User: A phenylalanine sits beside a lysine on a helix of my target, a DUF3606 domain-containing protein from Sphingobacteriaceae. How does this antibody Fv meet it?

Target: MNNAMLLTKKDQELISMSAEEEVNFWANKWGVTKETVKSAVKFSGSNSVSQVYTYLVKSKKVHLS

Starting Fv: VH: QVQLVQSGAEVKKPGSSVKVSCKASGGTLSKYAVSWVRQAPGQGLEWMGWIIPAIDLSNYAQKFQGRVIITADESSNTAYMELNSLKSEDTAVYYCAKDNEDFDAEYGDDDYDPDLIWGQGTMVTVSS VL: DIVLTQTPLSLPVSLGDQASISCRSSQSVDDSDVFIEFHWYLQKPGQSPKLLIYKTSNRQSGVPDRFSGSGSGTDFTLKISRVEAEDLGVYFCSQQFGVSRFTFGAGTKLELK

Reply: That residue is F43, contacted by HC F103 and LC V99. Nearby, HC I55 and L57 rest against target Y55 and K58. HC and LC mark the antibody's heavy and light chains, each numbered sequentially; unlabelled residues are the target's. Every structure and binding effect here is a computational prediction, not a measurement.

User: What is expected of a mutant with HC D99->N, HC F103->I and LC V34->T?

Reply: Predicted binding is much improved. In CDR-H3, HC I103 keeps the contact with F43 but gives up phenylalanine's contact with S59 and backbone hydrogen bond to Y55. HC 99 has no stable target contact either way, and LC 34 still only grazes N47. The contacts don't explain the gain or single out a substitution. This mutant becomes the parent, the design the next is built on and compared with.

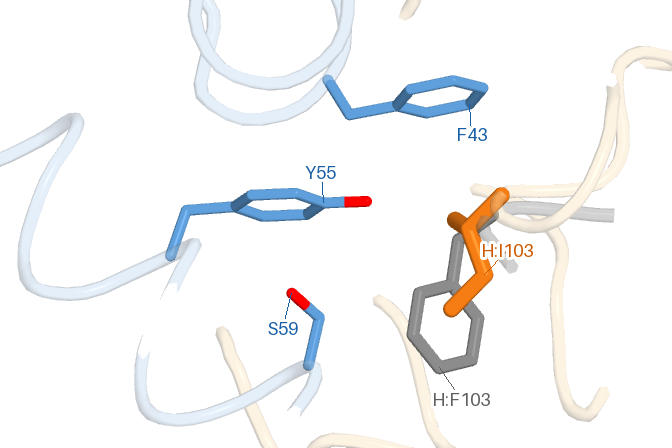
HC F103->I near F43, Y55 and S59, with the old side chain gray, the new one orange and target residues blue. Each close-up shows one of several predicted models, with close polar atoms joined by dashes; a bond that most other predictions lack is treated as absent in the text.

User: What is the consequence of LC D33->N, LC T34->S and LC G98->S?

Reply: Reduced binding is predicted. In CDR-L1, LC N33 lacks the aspartate's hydrogen bond to S16, and LC S34 slips away from N47. LC 98 shifts its faint contact from K42 to G45. HC E101 also loses its salt bridge to K42. Any of these could contribute, and the parent stays.

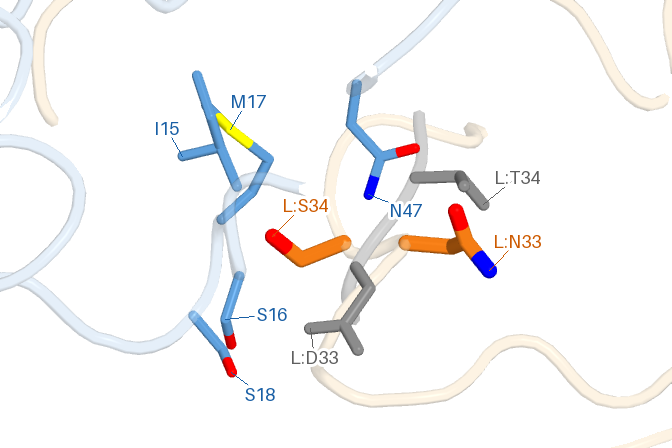
LC D33->N and LC T34->S near S16, M17, S18 and N47.

User: If the parent acquires LC G98->Y, which way does predicted binding move?

Reply: Downward, the model suggests. The tyrosine, in CDR-L3, lies against K42, which glycine only brushes. Despite new CDR-H3 contacts, HC L57 loses Y55 and K58, and LC R101 loses G45. A ring here may shift the whole Fv.

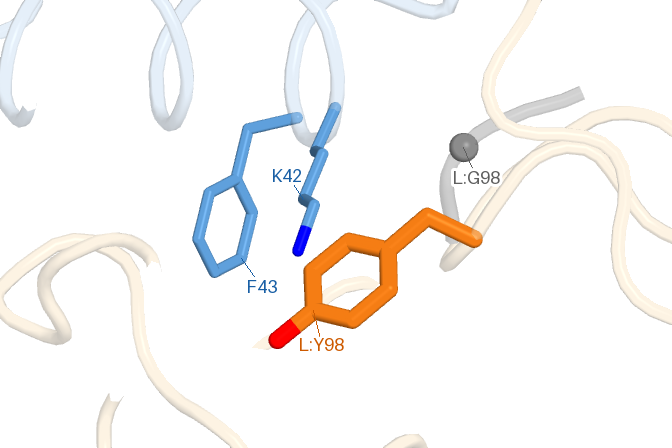
LC G98->Y beside K42 and F43.

User: Gain, loss or no change from HC I52->V, HC I55->A and HC Y107->W?

Reply: A large predicted loss, with no reliable placement of the Fv. In the parent, HC I52 meets F43, HC I55 meets Y55, K58 and S59, and HC Y107 lies along E35, K38 and S39. Shrinking two hydrophobic side chains while enlarging the aromatic one may spoil the fit, but their effects can't be separated.

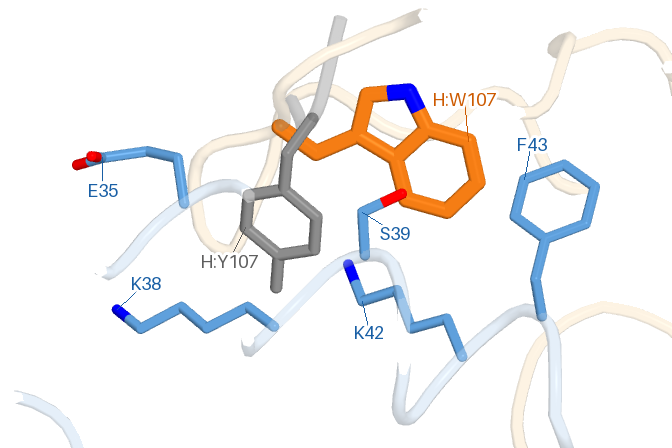
HC Y107->W with E35, K38, S39, K42 and F43.

User: With HC I103->F, is modelled binding tightened or loosened?

Reply: Loosened, by the look of the prediction. Restoring phenylalanine keeps F43 and regains S59, while HC Y107 loses E35. This reversion isolates the position, so isoleucine earns some credit for the first gain. Its compact, branched shape may fit better beside F43.

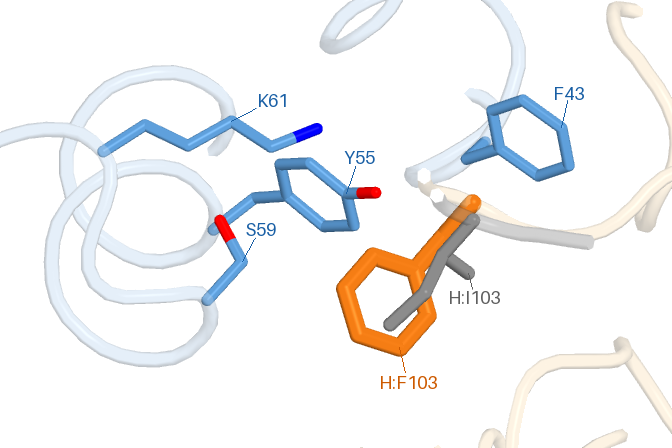
HC I103->F near F43, Y55, S59 and K61.

User: Would HC I55->M be expected to raise or lower binding?

Reply: It is predicted to lower it sharply. Methionine reaches the same Y55, K58 and S59 from CDR-H2, but HC I52 loses F43, while LC S100 gains a hydrogen bond to the F43 backbone. Isoleucine's rigid bulk may seat the loop better than a flexible chain does.

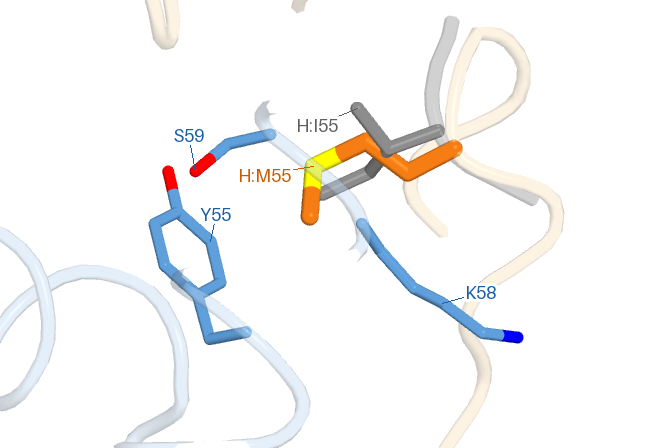
HC I55->M against Y55, K58 and S59.

User: What is the expected outcome of LC V99->L?

Reply: Binding is predicted to be impaired. Leucine keeps valine's backbone-to-backbone hydrogen bond with K42 and its contacts with K42 and F43. However, HC E101 loses its salt bridge and HC Y107 loses E35 and S39, though HC I103 gains Y55. The longer side chain may displace CDR-H3.

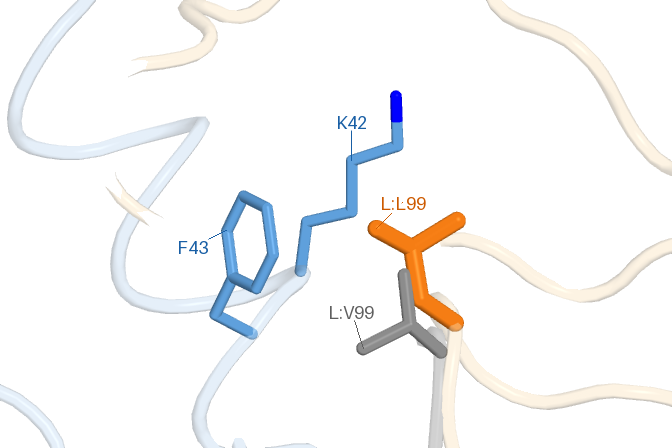
LC V99->L beside K42 and F43.

User: What follows from HC D56->A, LC D33->H and LC S100->L?

Reply: Reduced binding, in the model. HC 56 loses its backbone hydrogen bond to K58, and LC 33 its hydrogen bond to S16. LC L100 makes fuller contact with F43 than serine does, but CDR-H3 rearranges and the HC E101 salt bridge goes. No single substitution can be blamed.

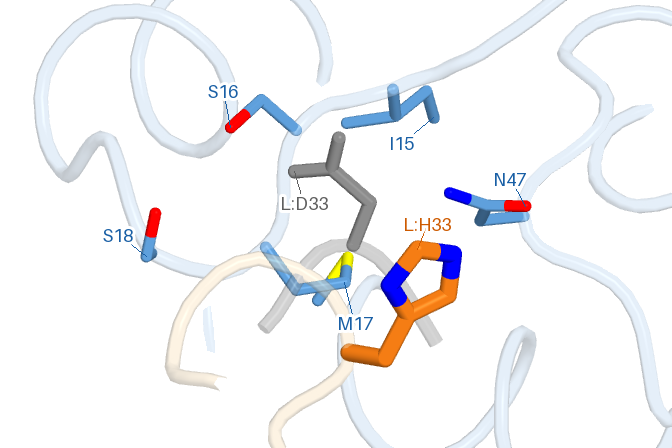
LC D33->H near S16, M17, S18 and N47.

User: Where would HC L57->K take predicted binding?

Reply: Steeply downward, most likely. Leucine rests against Y55 and K58, whereas lysine contacts S44 instead, and HC D56 loses its bond to K58. An aromatic ring and a lysine's hydrocarbon stem suit a nonpolar partner, and K58 may repel another positive charge.

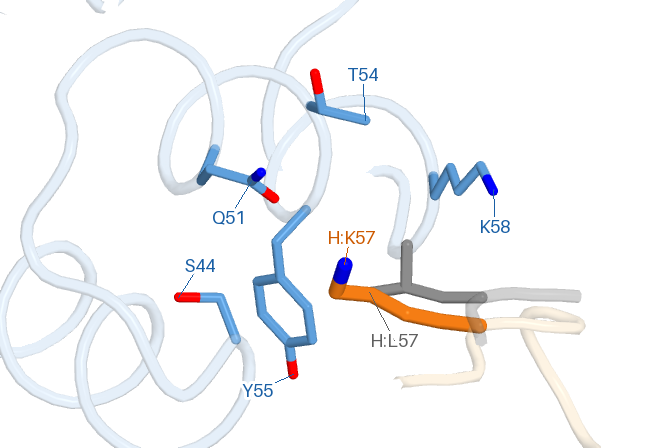
HC L57->K among S44, Q51, T54, Y55 and K58.

User: Gain, loss or no change from LC F35->Y?

Reply: No real change is predicted. Tyrosine keeps the CDR-L1 ring against M17, K38 and V41, and adds K42. The hydroxyl seems tolerated without helping, so the parent keeps phenylalanine.

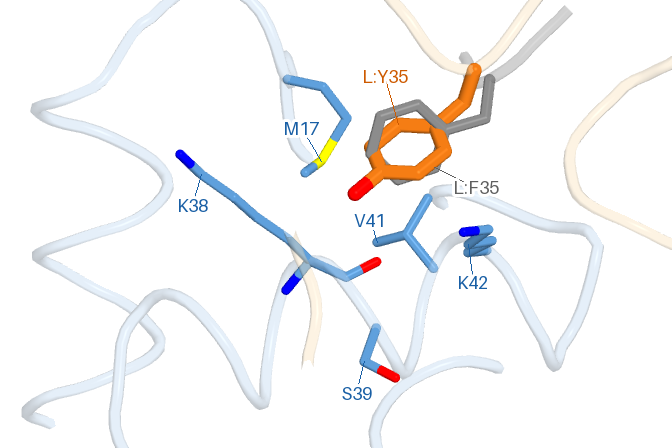
LC F35->Y with M17, K38, V41 and K42.

User: Is LC D31->Q expected to tighten or loosen binding?

Reply: It tightens predicted binding. Neither residue holds a lasting contact with the target, so contacts offer no explanation. Removing a charge from the acidic CDR-L1 might help indirectly. This mutant is the new parent.

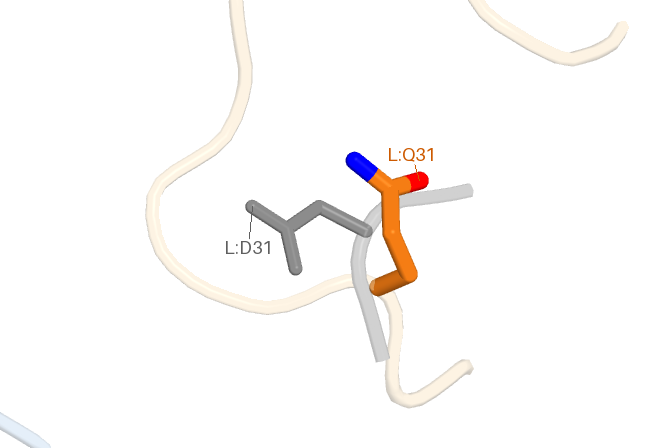
LC D31->Q, with no target residue close enough to be drawn.

User: Is LC S100->P predicted to raise or lower binding?

Reply: Neither; it is expected to stay about level. Serine skims F43 and G45, while proline nestles against F43, S44 and G45, and HC E101 lies less closely against K42. The extra contact brings no evident benefit, so serine stays.

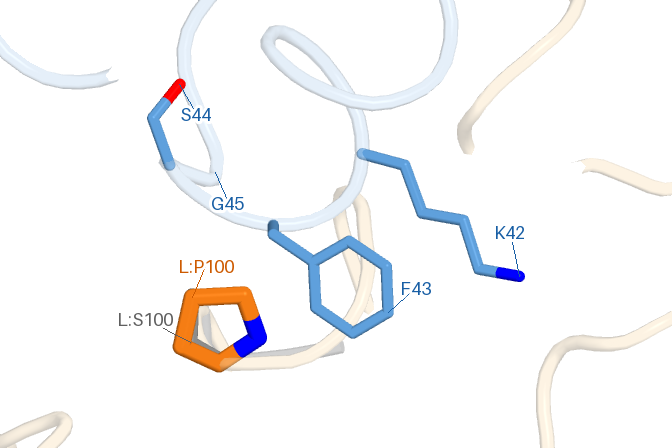
LC S100->P beside K42, F43, S44 and G45.

User: What is expected from LC F97->W?

Reply: Modelled binding is impaired. Phenylalanine covers V41, G45 and S46, where the helix gives way to a loop. Tryptophan keeps only a glancing contact with G45, suggesting that this spot fits a single nonpolar ring best.

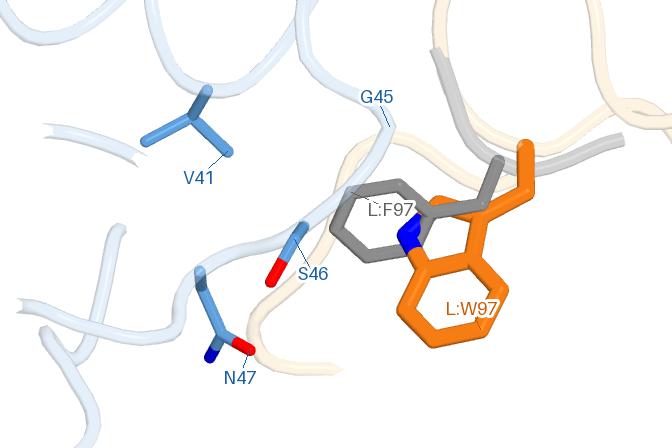
LC F97->W near V41, G45, S46 and N47.

User: What is the consequence of HC I103->V, LC V99->K and LC S100->W?

Reply: Greatly reduced predicted binding, and no trustworthy arrangement of the complex. All three parent residues border F43. Trimming one, adding bulk at another and putting a positive charge beside K42 could each hurt.

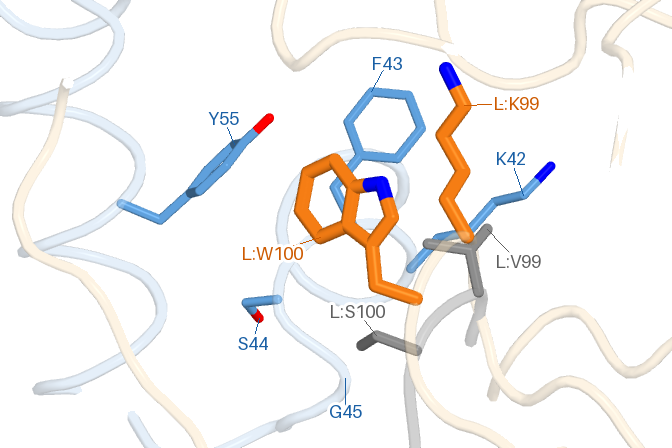
LC V99->K and LC S100->W with K42, F43, S44, G45 and Y55.

User: If the parent acquires HC A105->V, which way does computed binding move?

Reply: Probably nowhere; the prediction stays about flat. Alanine has no stable target contact, and valine only brushes F43. HC Y107 gains a backbone hydrogen bond to S39, to no clear advantage. Alanine stays.

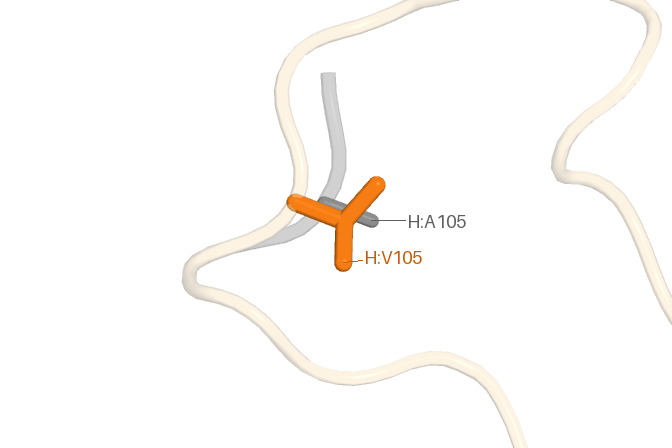
HC A105->V, with no target residue close enough to be drawn.

User: Gain, loss or no change from HC E101->W, LC D30->M and LC F97->E?

Reply: A large predicted loss. HC W101 still touches K42 and F43 but cannot form a salt bridge, although LC E37 now makes one with K42. LC E97 loses V41 and S46, and LC R101 loses its hydrogen bond to G45. LC 30 stays clear of the target. Swapping charged and aromatic side chains plausibly mismatches both sites, though neither is isolated.

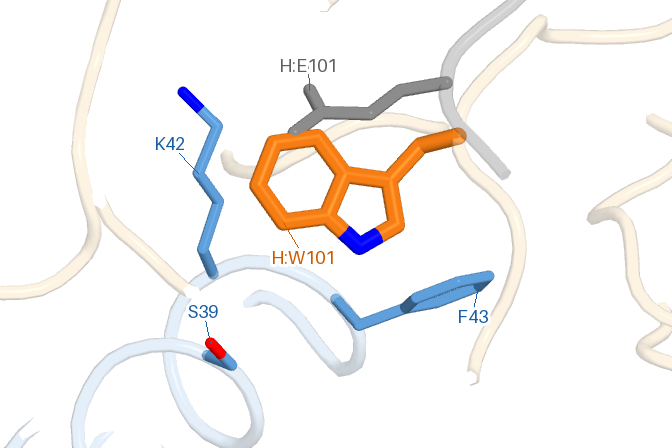
HC E101->W beside S39, K42 and F43.

User: With HC A33->V, is predicted binding tightened or loosened?

Reply: Tightened, by the look of the model. Valine just reaches F43 from CDR-H1, where alanine has no stable contact. HC Y107 and Y112 close in on K42 as HC E101 eases off it, and LC S100 gains a hydrogen bond to the F43 backbone. The added bulk may settle neighbouring loops. This substitution is kept.

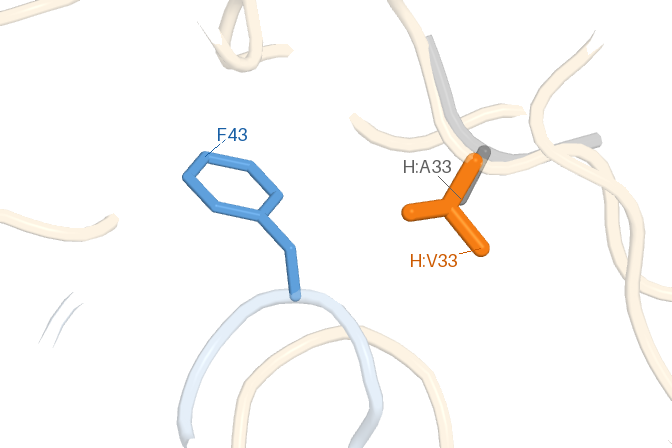
HC A33->V near F43.

User: Which design is best overall?

Reply: That last mutant, carrying HC A33->V, D99->N and F103->I with LC D31->Q and V34->T. Its interface is confidently modelled, and its predicted binding is far better than the starting Fv's.

Final Fv: VH: QVQLVQSGAEVKKPGSSVKVSCKASGGTLSKYVVSWVRQAPGQGLEWMGWIIPAIDLSNYAQKFQGRVIITADESSNTAYMELNSLKSEDTAVYYCAKNNEDIDAEYGDDDYDPDLIWGQGTMVTVSS VL: DIVLTQTPLSLPVSLGDQASISCRSSQSVDQSDTFIEFHWYLQKPGQSPKLLIYKTSNRQSGVPDRFSGSGSGTDFTLKISRVEAEDLGVYFCSQQFGVSRFTFGAGTKLELK

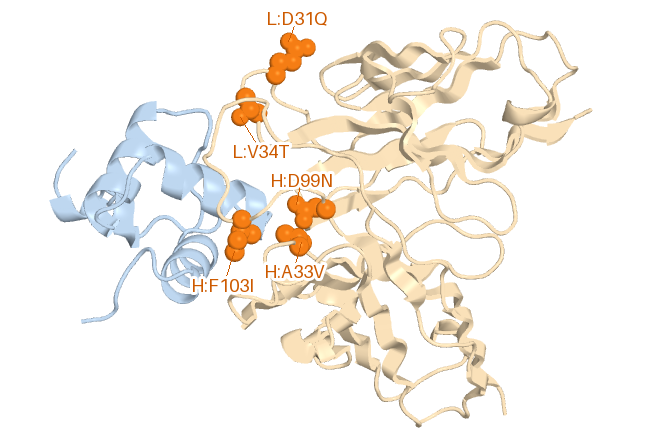
The final complex, with the target pale blue, the binder pale orange and side chains that differ from the start as orange spheres.

User: What does this target want from a binder?

Reply: The predictions favor compact, branched hydrophobic residues around F43: HC I103, LC V99 and HC V33. Beside it, K42 takes salt bridges from HC E101 and D111, aromatic contact from HC Y107 and Y112, and a backbone hydrogen bond from LC V99.

On one flank, Y55 and K58 favor aliphatic HC I55 and L57. On the other, the surface around V41 favors single rings: phenylalanine at LC 97, and phenylalanine or tyrosine at LC 35. LC S100 and R101 hydrogen-bond to the backbone at F43 and G45, and at the edge, glutamine is preferred to aspartate at LC 31.

The predictions disfavor lysine at HC 57, methionine at HC 55, extra bulk at HC 103 or LC 97 to 99, and changes that break the HC E101 salt bridge. A new contact is worth little if it unseats those already there.